# Nanobody changes against a Streptomyces tetratricopeptide repeat protein

The surface this nanobody covers is mostly helical, with glutamate and arginine side chains interspersed among alanines and larger hydrophobic residues. It belongs to the target, a tetratricopeptide repeat protein from Streptomyces.

Target sequence: METLRGAHDQLLARKDLRMAARVRVAIGAAHDHLGETDEAVRALREGAAALRDEEATHYEAQALVALADIQERAQGDPQEVRAHLERALEIYEAGGSPRAGELRERLTGGDDVTG

Starting binder: QVQLVESGGGLVQAGGSLRLSCAASGFSFSRFFVHWYRQAPGKEREWVAAISSSGNIKHYADSVKGRFTISRDNAKNTVYLQMNSLKPEDTAVYYCNVLDYLRPGGAKNYWGQGTQVTVSA

This is the structural model for those sequences.
Amino acid sequence: METLRGAHDQLLARKDLRMAARVRVAIGAAHDHLGETDEAVRALREGAAALRDEEATHYEAQALVALADIQERAQGDPQEVRAHLERALEIYEAGGSPRAGELRERLTGGDDVTG
Amino acid sequence: QVQLVESGGGLVQAGGSLRLSCAASGFSFSRFFVHWYRQAPGKEREWVAAISSSGNIKHYADSVKGRFTISRDNAKNTVYLQMNSLKPEDTAVYYCNVLDYLRPGGAKNYWGQGTQVTVSA
Repeated sequence: METLRGAHDQLLARKDLRMAARVRVAIGAAHDHLGETDEAVRALREGAAALRDEEATHYEAQALVALADIQERAQGDPQEVRAHLERALEIYEAGGSPRAGELRERLTGGDDVTG
Repeated sequence: QVQLVESGGGLVQAGGSLRLSCAASGFSFSRFFVHWYRQAPGKEREWVAAISSSGNIKHYADSVKGRFTISRDNAKNTVYLQMNSLKPEDTAVYYCNVLDYLRPGGAKNYWGQGTQVTVSA
């Protein structure tokens, strides 16, 4: 954990904002592996926002799916989980990714009438 | 600071049409999905439609599919709901909604004040 935080600070100092955002996502993943759910969610949300600001959309989509997975396991807000997956779907459809199909199925989950 | 303002509601006979607008200030719609919800008297708020940030993805509740069309104009920071073939069951207060899930301190829902749609038999 300390190595990732040090790398993040150095990348910010060098203004490598895209790589700093990717390291922020890695910090979130590390928190998740340690069972530190609130910290994982915070770091992934911040990393996804930074990736979007840098127009690194494929990395943004991956971060949002990871964030949604964590929040579902933690019984987080269903509206927020849906918002993350909707954005990831938008990215994957625009890129022609085969992952779009999996997200469409997950969002429509058979009888999903809430959208 | 953030304000969503719905307009375009009113009284219409069954089979008629209305176009709702939702204009945002202090917030840019262009980064987010925008949703329409409605709430009939004595009922829980229900989801109606959603539109992606670019407008490329549109999704509808089964009860309105084929009759309602969601659209957006990001240059005007506005989202629309075209409602055709209106039924008495569509009577409700209609709300627009955006979830700012990019906030570091936590996601925040923004809601408008609502606009009344009344469909007479």

All structures and binding outcomes here are computed predictions, not measurements. Numbering is sequential along each chain and follows no antibody scheme. Each trial starts from the baseline, the best design so far.

## Trial 1: Gly106→Trp

Applied to the baseline, Gly106→Trp is predicted to strongly disfavor binding. This CDR3 glycine only grazes target Arg45, and with tryptophan the binder cannot be placed reliably. The loop may need glycine's flexibility or lack room for an indole. Gly106 stays.

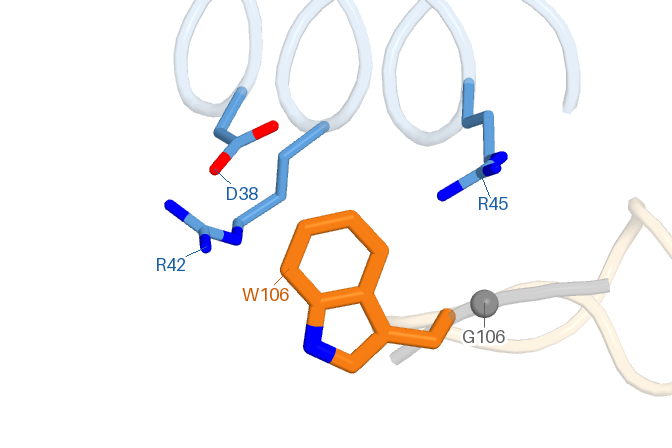
Gly106→Trp near target Asp38, Arg42 and Arg45, with the old residue gray, the new orange and the target's blue. Throughout, dashed lines are the polar contacts of just the one model drawn; the discussion ignores those that don't recur across predictions.

## Trial 2: Phe33→Ala and Ser54→Tyr

Phe33→Ala and Ser54→Tyr give a much better predicted binder than the baseline. In CDR1, shortening Phe33 gives up contact with target Glu86 and Glu90. In CDR2, Tyr54 keeps the backbone hydrogen bond to Glu90 and trades serine's side-chain bond for a ring lying against target Glu90 and Ala94.

Elsewhere, binder Ser53 gains a hydrogen bond to target Arg87, binder Leu99 meets target Gln79, and the backbone of binder Tyr101 bonds to target Arg45. Binder His35 loses its bond to Glu86. The new ring may bury more surface, but this trial cannot separate the changes. Both carry forward.

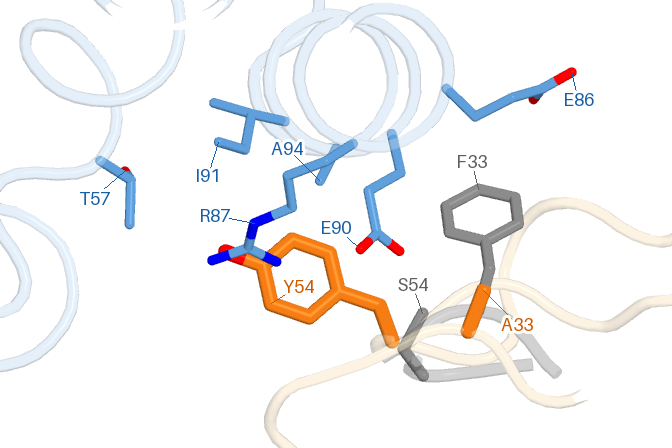
Phe33→Ala and Ser54→Tyr with target Glu86, Arg87, Glu90 and Ala94.

## Trial 3: Ile57→Leu

Carrying Ile57→Leu, the binder is expected to bind better than the baseline. Both isomers rest against target Leu89 and Glu90 from CDR2, so the contacts do not explain the gain. Leu57 joins the baseline.

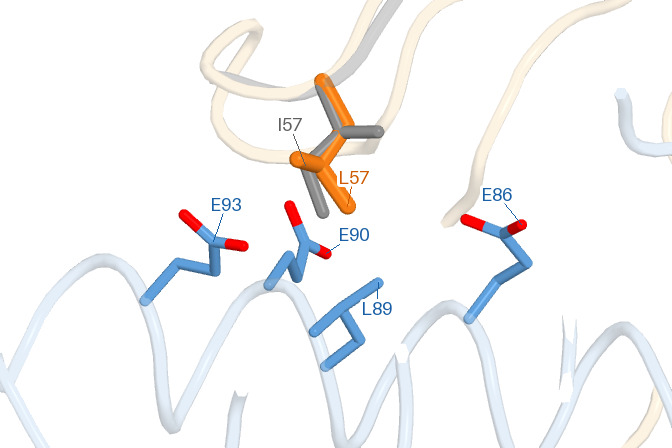
Ile57→Leu beside target Glu86, Leu89, Glu90 and Glu93.

## Trial 4: Leu57→His

Relative to the baseline, Leu57→His greatly weakens the modelled association. Histidine still touches target Leu89 and adds a hydrogen bond to target Glu93, but leaves Glu90, whose backbone also loses its bond from binder Asn56. A polar contact seems a poor substitute for the aliphatic fit. Leu57 stays.

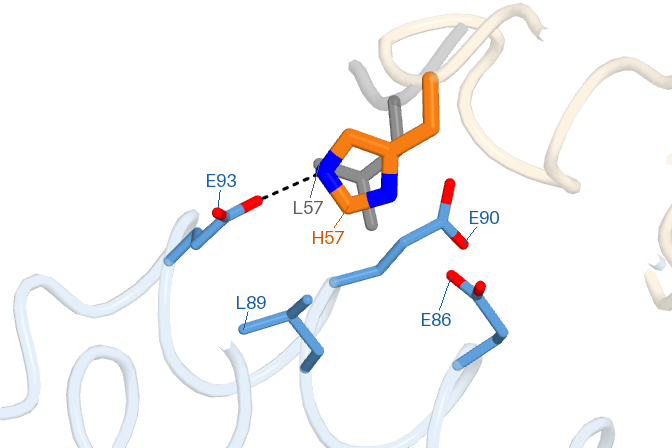
Leu57→His with target Leu89, Glu90 and Glu93.

## Trial 5: Leu57→Pro

Given Leu57→Pro, the variant is expected to fall far short of the baseline. Proline gives up target Leu89 and Glu90 and only brushes target Glu93. Binder Tyr54 loses its baseline contact with target Ile91, and binder Asn56 its bond to Glu90, suggesting that proline's constrained backbone distorts CDR2. The change is dropped.

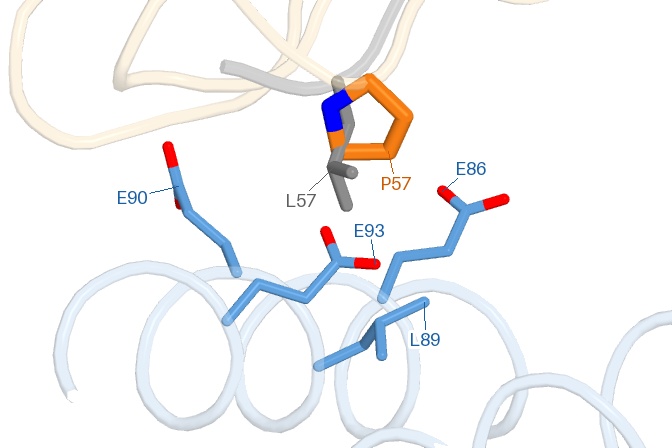
Leu57→Pro with target Leu89, Glu90 and Glu93.

## Trial 6: Tyr54→Asn and Leu102→Val

Applied together, Tyr54→Asn and Leu102→Val strongly disfavor predicted binding. In the baseline, Tyr54 covers target Glu90, Ile91 and Ala94, while Leu102 in CDR3 lies against target Ala48, Ala49 and Arg52. The variant has no dependable bound arrangement. Both side chains shrink, plausibly costing nonpolar contact, but neither can be blamed individually. Neither change is kept.

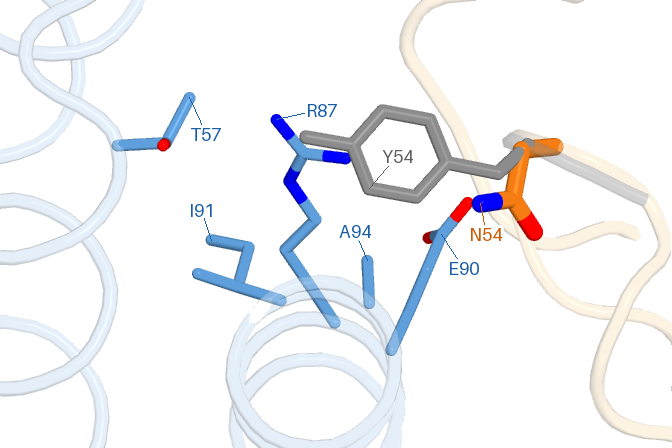
Tyr54→Asn near target Arg87, Glu90, Ile91 and Ala94.

## Trial 7: Asn109→Gln

Asn109→Gln gives a binder predicted to be on par with the baseline. Either amide at this CDR3 position hydrogen-bonds to target Gln79, so the extra methylene appears tolerated without adding anything. Asn109 stays.

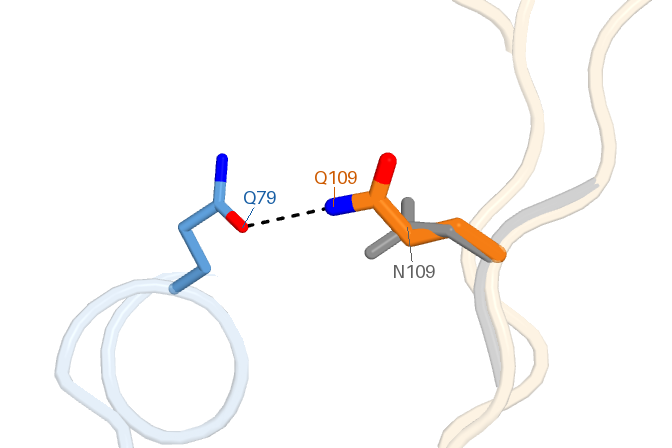
Asn109→Gln beside target Gln79.

## Trial 8: Tyr101→Asp and Asn109→Ser

Carrying Tyr101→Asp and Asn109→Ser, the binder is expected to bind much like the baseline. In CDR3, Tyr101 hydrogen-bonds to target Arg52 and, through its backbone, to target Arg45. Aspartate instead forms a salt bridge with Arg52 and a hydrogen bond to target His84, while retaining contact with target Ala83 and His84.

Binder Leu102 gains target Arg45 and Leu64, but Ser109 lets go of target Gln79, and binder Arg31 loses its backbone bond to Arg52. Gains and losses may cancel. Neither change carries forward.

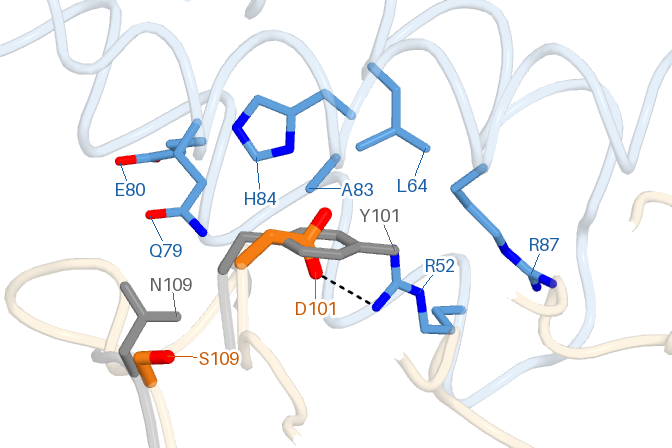
Tyr101→Asp and Asn109→Ser with target Arg52, Gln79, Ala83 and His84.

## Trial 9: Ala107→Val

Relative to the baseline, Ala107→Val sharply weakens the computed association. This CDR3 alanine sits against target Glu80, whereas valine finds no lasting partner. Binder Leu99 loses target Gln79, and binder Tyr101 loses its hydrogen bonds to target Arg45 and Arg52.

New contacts, from Tyr101 to Glu80 and from binder Leu102 to target Arg45 and Leu64, do not compensate. The branched side chain may displace the loop. Ala107 stays.

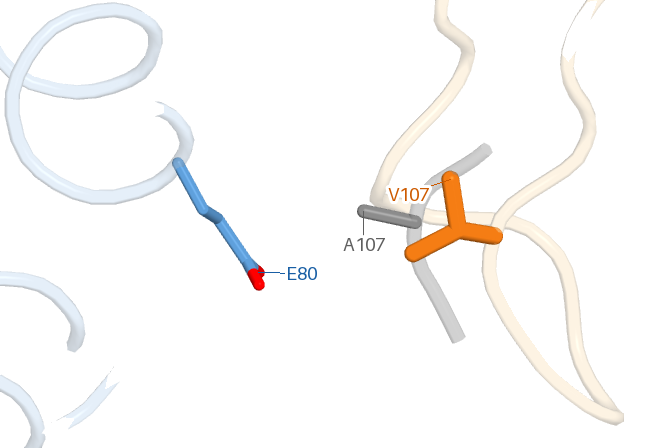
Ala107→Val beside target Glu80.

## Trial 10: Leu99→Tyr and Tyr101→Phe

Given Leu99→Tyr and Tyr101→Phe, expected binding falls far below the baseline. Leu99 in CDR3 normally meets target Gln79 and Glu80, and Tyr101 hydrogen-bonds to target Arg52. The changes add bulk at the first position and remove the hydroxyl at the second. Either could matter, and no reliable complex emerges to show which. Both are dropped.

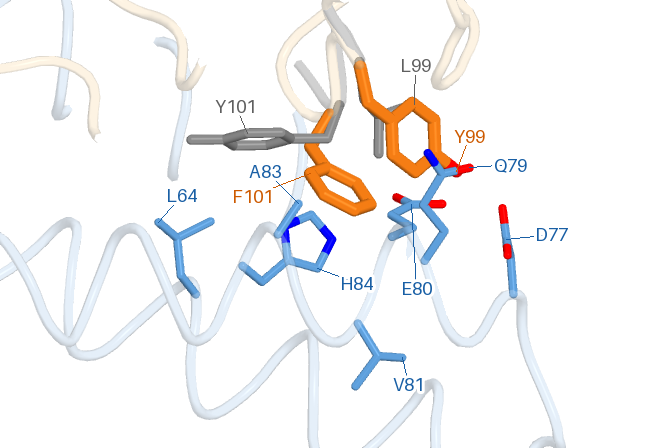
Leu99→Tyr and Tyr101→Phe, laid onto the earlier design's pose, near target Gln79, Glu80, Ala83 and His84.

## Trial 11: Leu99→Tyr

Applied alone to the baseline, Leu99→Tyr strongly disfavors predicted binding. Tyrosine keeps target Gln79 and Glu80 and adds target Ala83. However, binder Tyr101 loses its backbone bond to target Arg45, and neither it nor binder Leu102 still leans on target Arg52. The larger ring probably shifts its neighbors, which could be enough to explain trial 10. Leu99 stays.

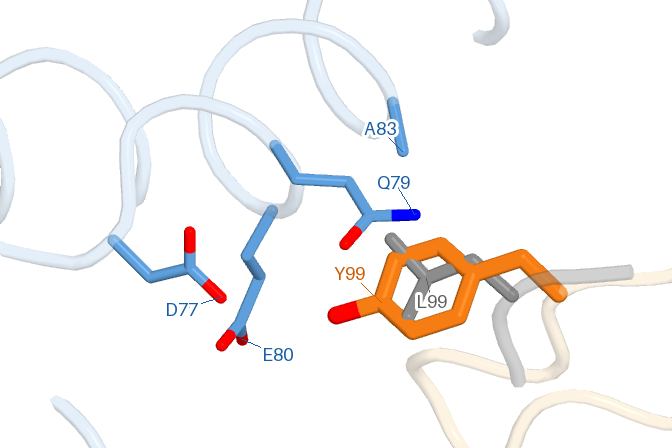
Leu99→Tyr with target Asp77, Gln79, Glu80 and Ala83.

## Trial 12: Tyr54→Ser

Tyr54→Ser gives a much poorer predicted binder than the baseline. Serine restores its side-chain hydrogen bond to target Glu90 but leaves target Ile91 and Ala94, and binder Asn56 loses its bond to the Glu90 backbone. This reversal isolates position 54 and suggests that the ring contributes to the gain in trial 2. Tyr54 stays.

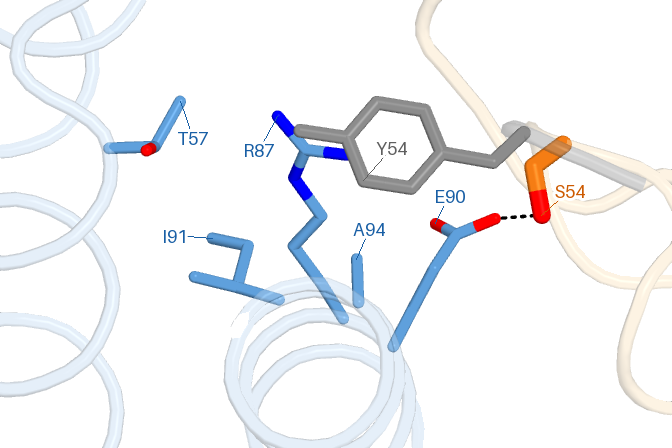
Tyr54→Ser with target Glu90, Ile91 and Ala94.

## Trial 13: Ser52→Asn

Carrying Ser52→Asn, the binder is predicted to bind far worse than the baseline. This CDR2 serine nestles against target Glu90 and hydrogen-bonds to it. With asparagine, the binder's placement becomes uncertain. An amide can also donate a hydrogen bond, so size or geometry is the likelier problem. Ser52 stays.

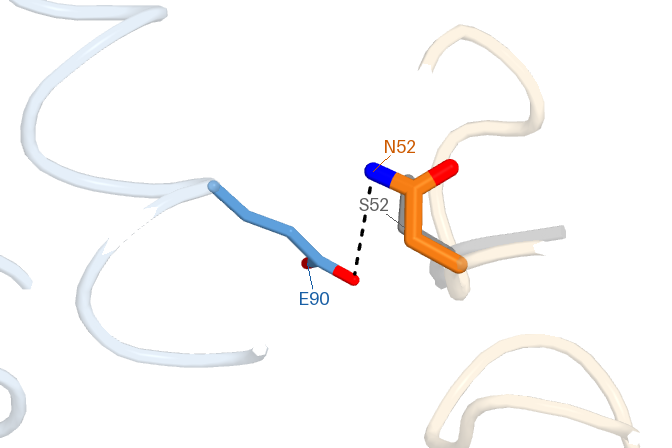
Ser52→Asn beside target Glu90.

## Trial 14: Ala107→Leu

Relative to the baseline, Ala107→Leu greatly weakens the modelled association. Leucine keeps target Glu80 and reaches target Asp77, but the hydrogen bonds from binder Tyr101 to target Arg45 and from binder Asn109 to target Gln79 disappear. As with valine, added bulk seems to disturb the rest of CDR3. The change is dropped.

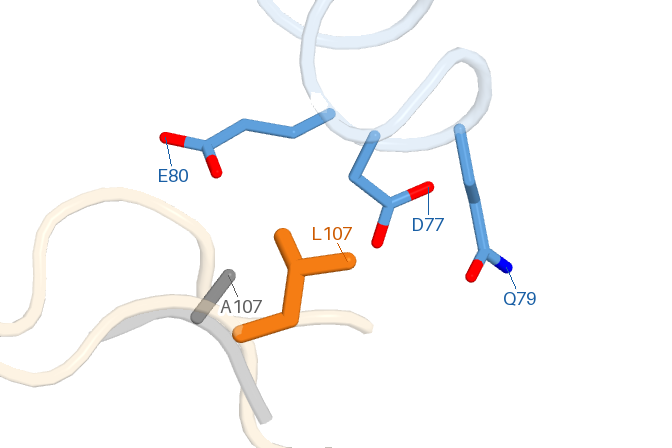
Ala107→Leu with target Asp77, Gln79 and Glu80.

## Trial 15: Ser52→Asp

Given Ser52→Asp, the variant is expected to trail the baseline by a wide margin. Aspartate still touches target Glu90 but replaces a hydrogen bond with a nearby negative charge. Repulsion plausibly unsettles the interface: binder Tyr54 loses target Ile91, binder Asn56 its bond to Glu90, and binder Leu102 its contact with target Ala48. Ser52 stays.

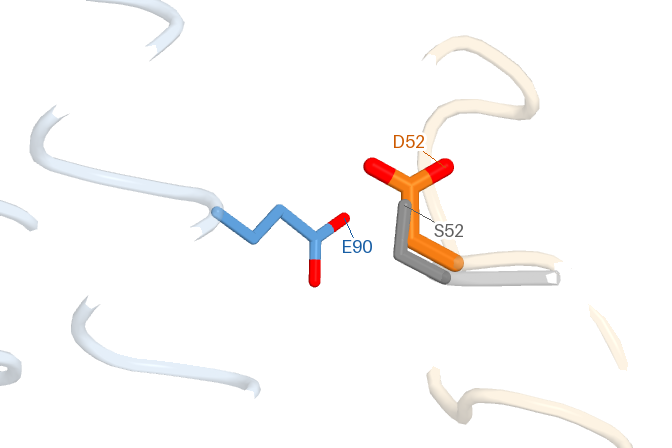
Ser52→Asp beside target Glu90.

## Trial 16: Tyr101→His

Applied to the baseline, Tyr101→His is predicted to favor binding. Histidine keeps the hydrogen bond to target Arg52 and contact with target Ala83 and His84, adding a hydrogen bond to His84 and contact with target Arg87. It no longer lies against Arg52 or bonds through its backbone to target Arg45. The compact polar ring may suit this site better.

Binder Leu102 trades Arg52 for target Arg45 and Leu64, but it gains those partners in trials 8 and 9 without an overall improvement. His101 carries forward.

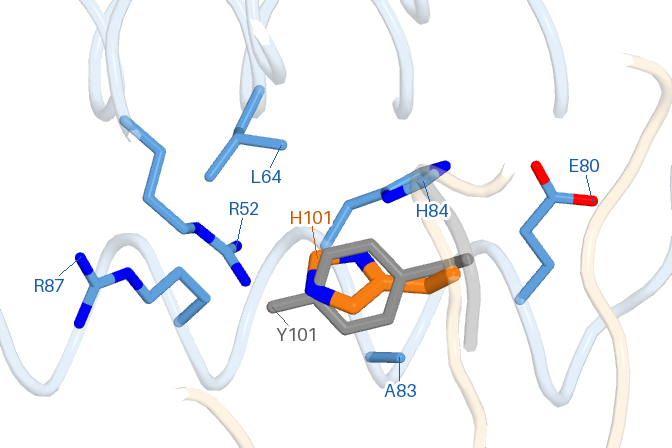
Tyr101→His with target Arg52, Ala83, His84 and Arg87.

## The design with Phe33→Ala, Ser54→Tyr, Ile57→Leu and Tyr101→His

The best design overall carries these four changes. It is predicted to bind far better than the starting nanobody, and its interface is modelled with confidence.

Final binder: QVQLVESGGGLVQAGGSLRLSCAASGFSFSRFAVHWYRQAPGKEREWVAAISSYGNLKHYADSVKGRFTISRDNAKNTVYLQMNSLKPEDTAVYYCNVLDHLRPGGAKNYWGQGTQVTVSA

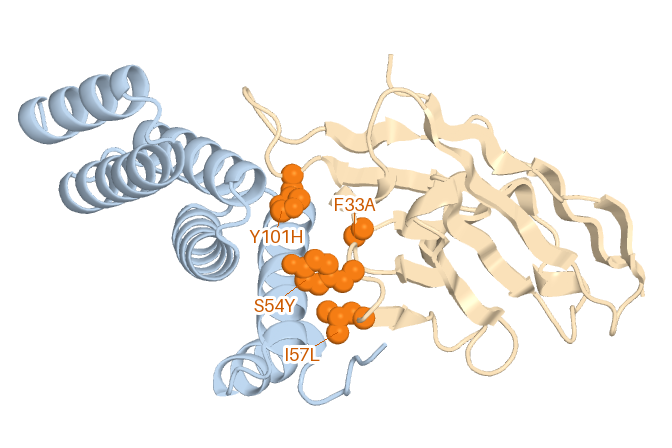
The final complex, with the target pale blue, the binder pale orange and the side chains that differ from the start as orange spheres.

## What this target wants from a binder

The predictions favor a CDR2 built around target Glu90. Binder Ser52 and Ser53 supply small hydrogen-bond donors, and binder Asn56 bonds to the glutamate's backbone. Alongside them, an aromatic ring at binder position 54 covers target Ile91 and Ala94, and leucine at 57 meets target Leu89.

In CDR3, they favor histidine at 101, bridging target Arg52 and His84, with glycine at 106 and alanine at 107. Leucines at 99 and 102 provide nonpolar contact, though 102 is never changed alone, and either amide at 109 serves target Gln79. The modelled salt bridge from binder Arg31 to target Asp53 and hydrogen bond from binder His59 to target Glu86 remain untested.

In the binder, the predictions argue against a larger or acidic residue at 52, a small polar one at 54, histidine or proline at 57, and extra bulk at 99, 106 or 107. A new local contact tends not to improve predicted binding when it costs neighboring residues their hydrogen bonds.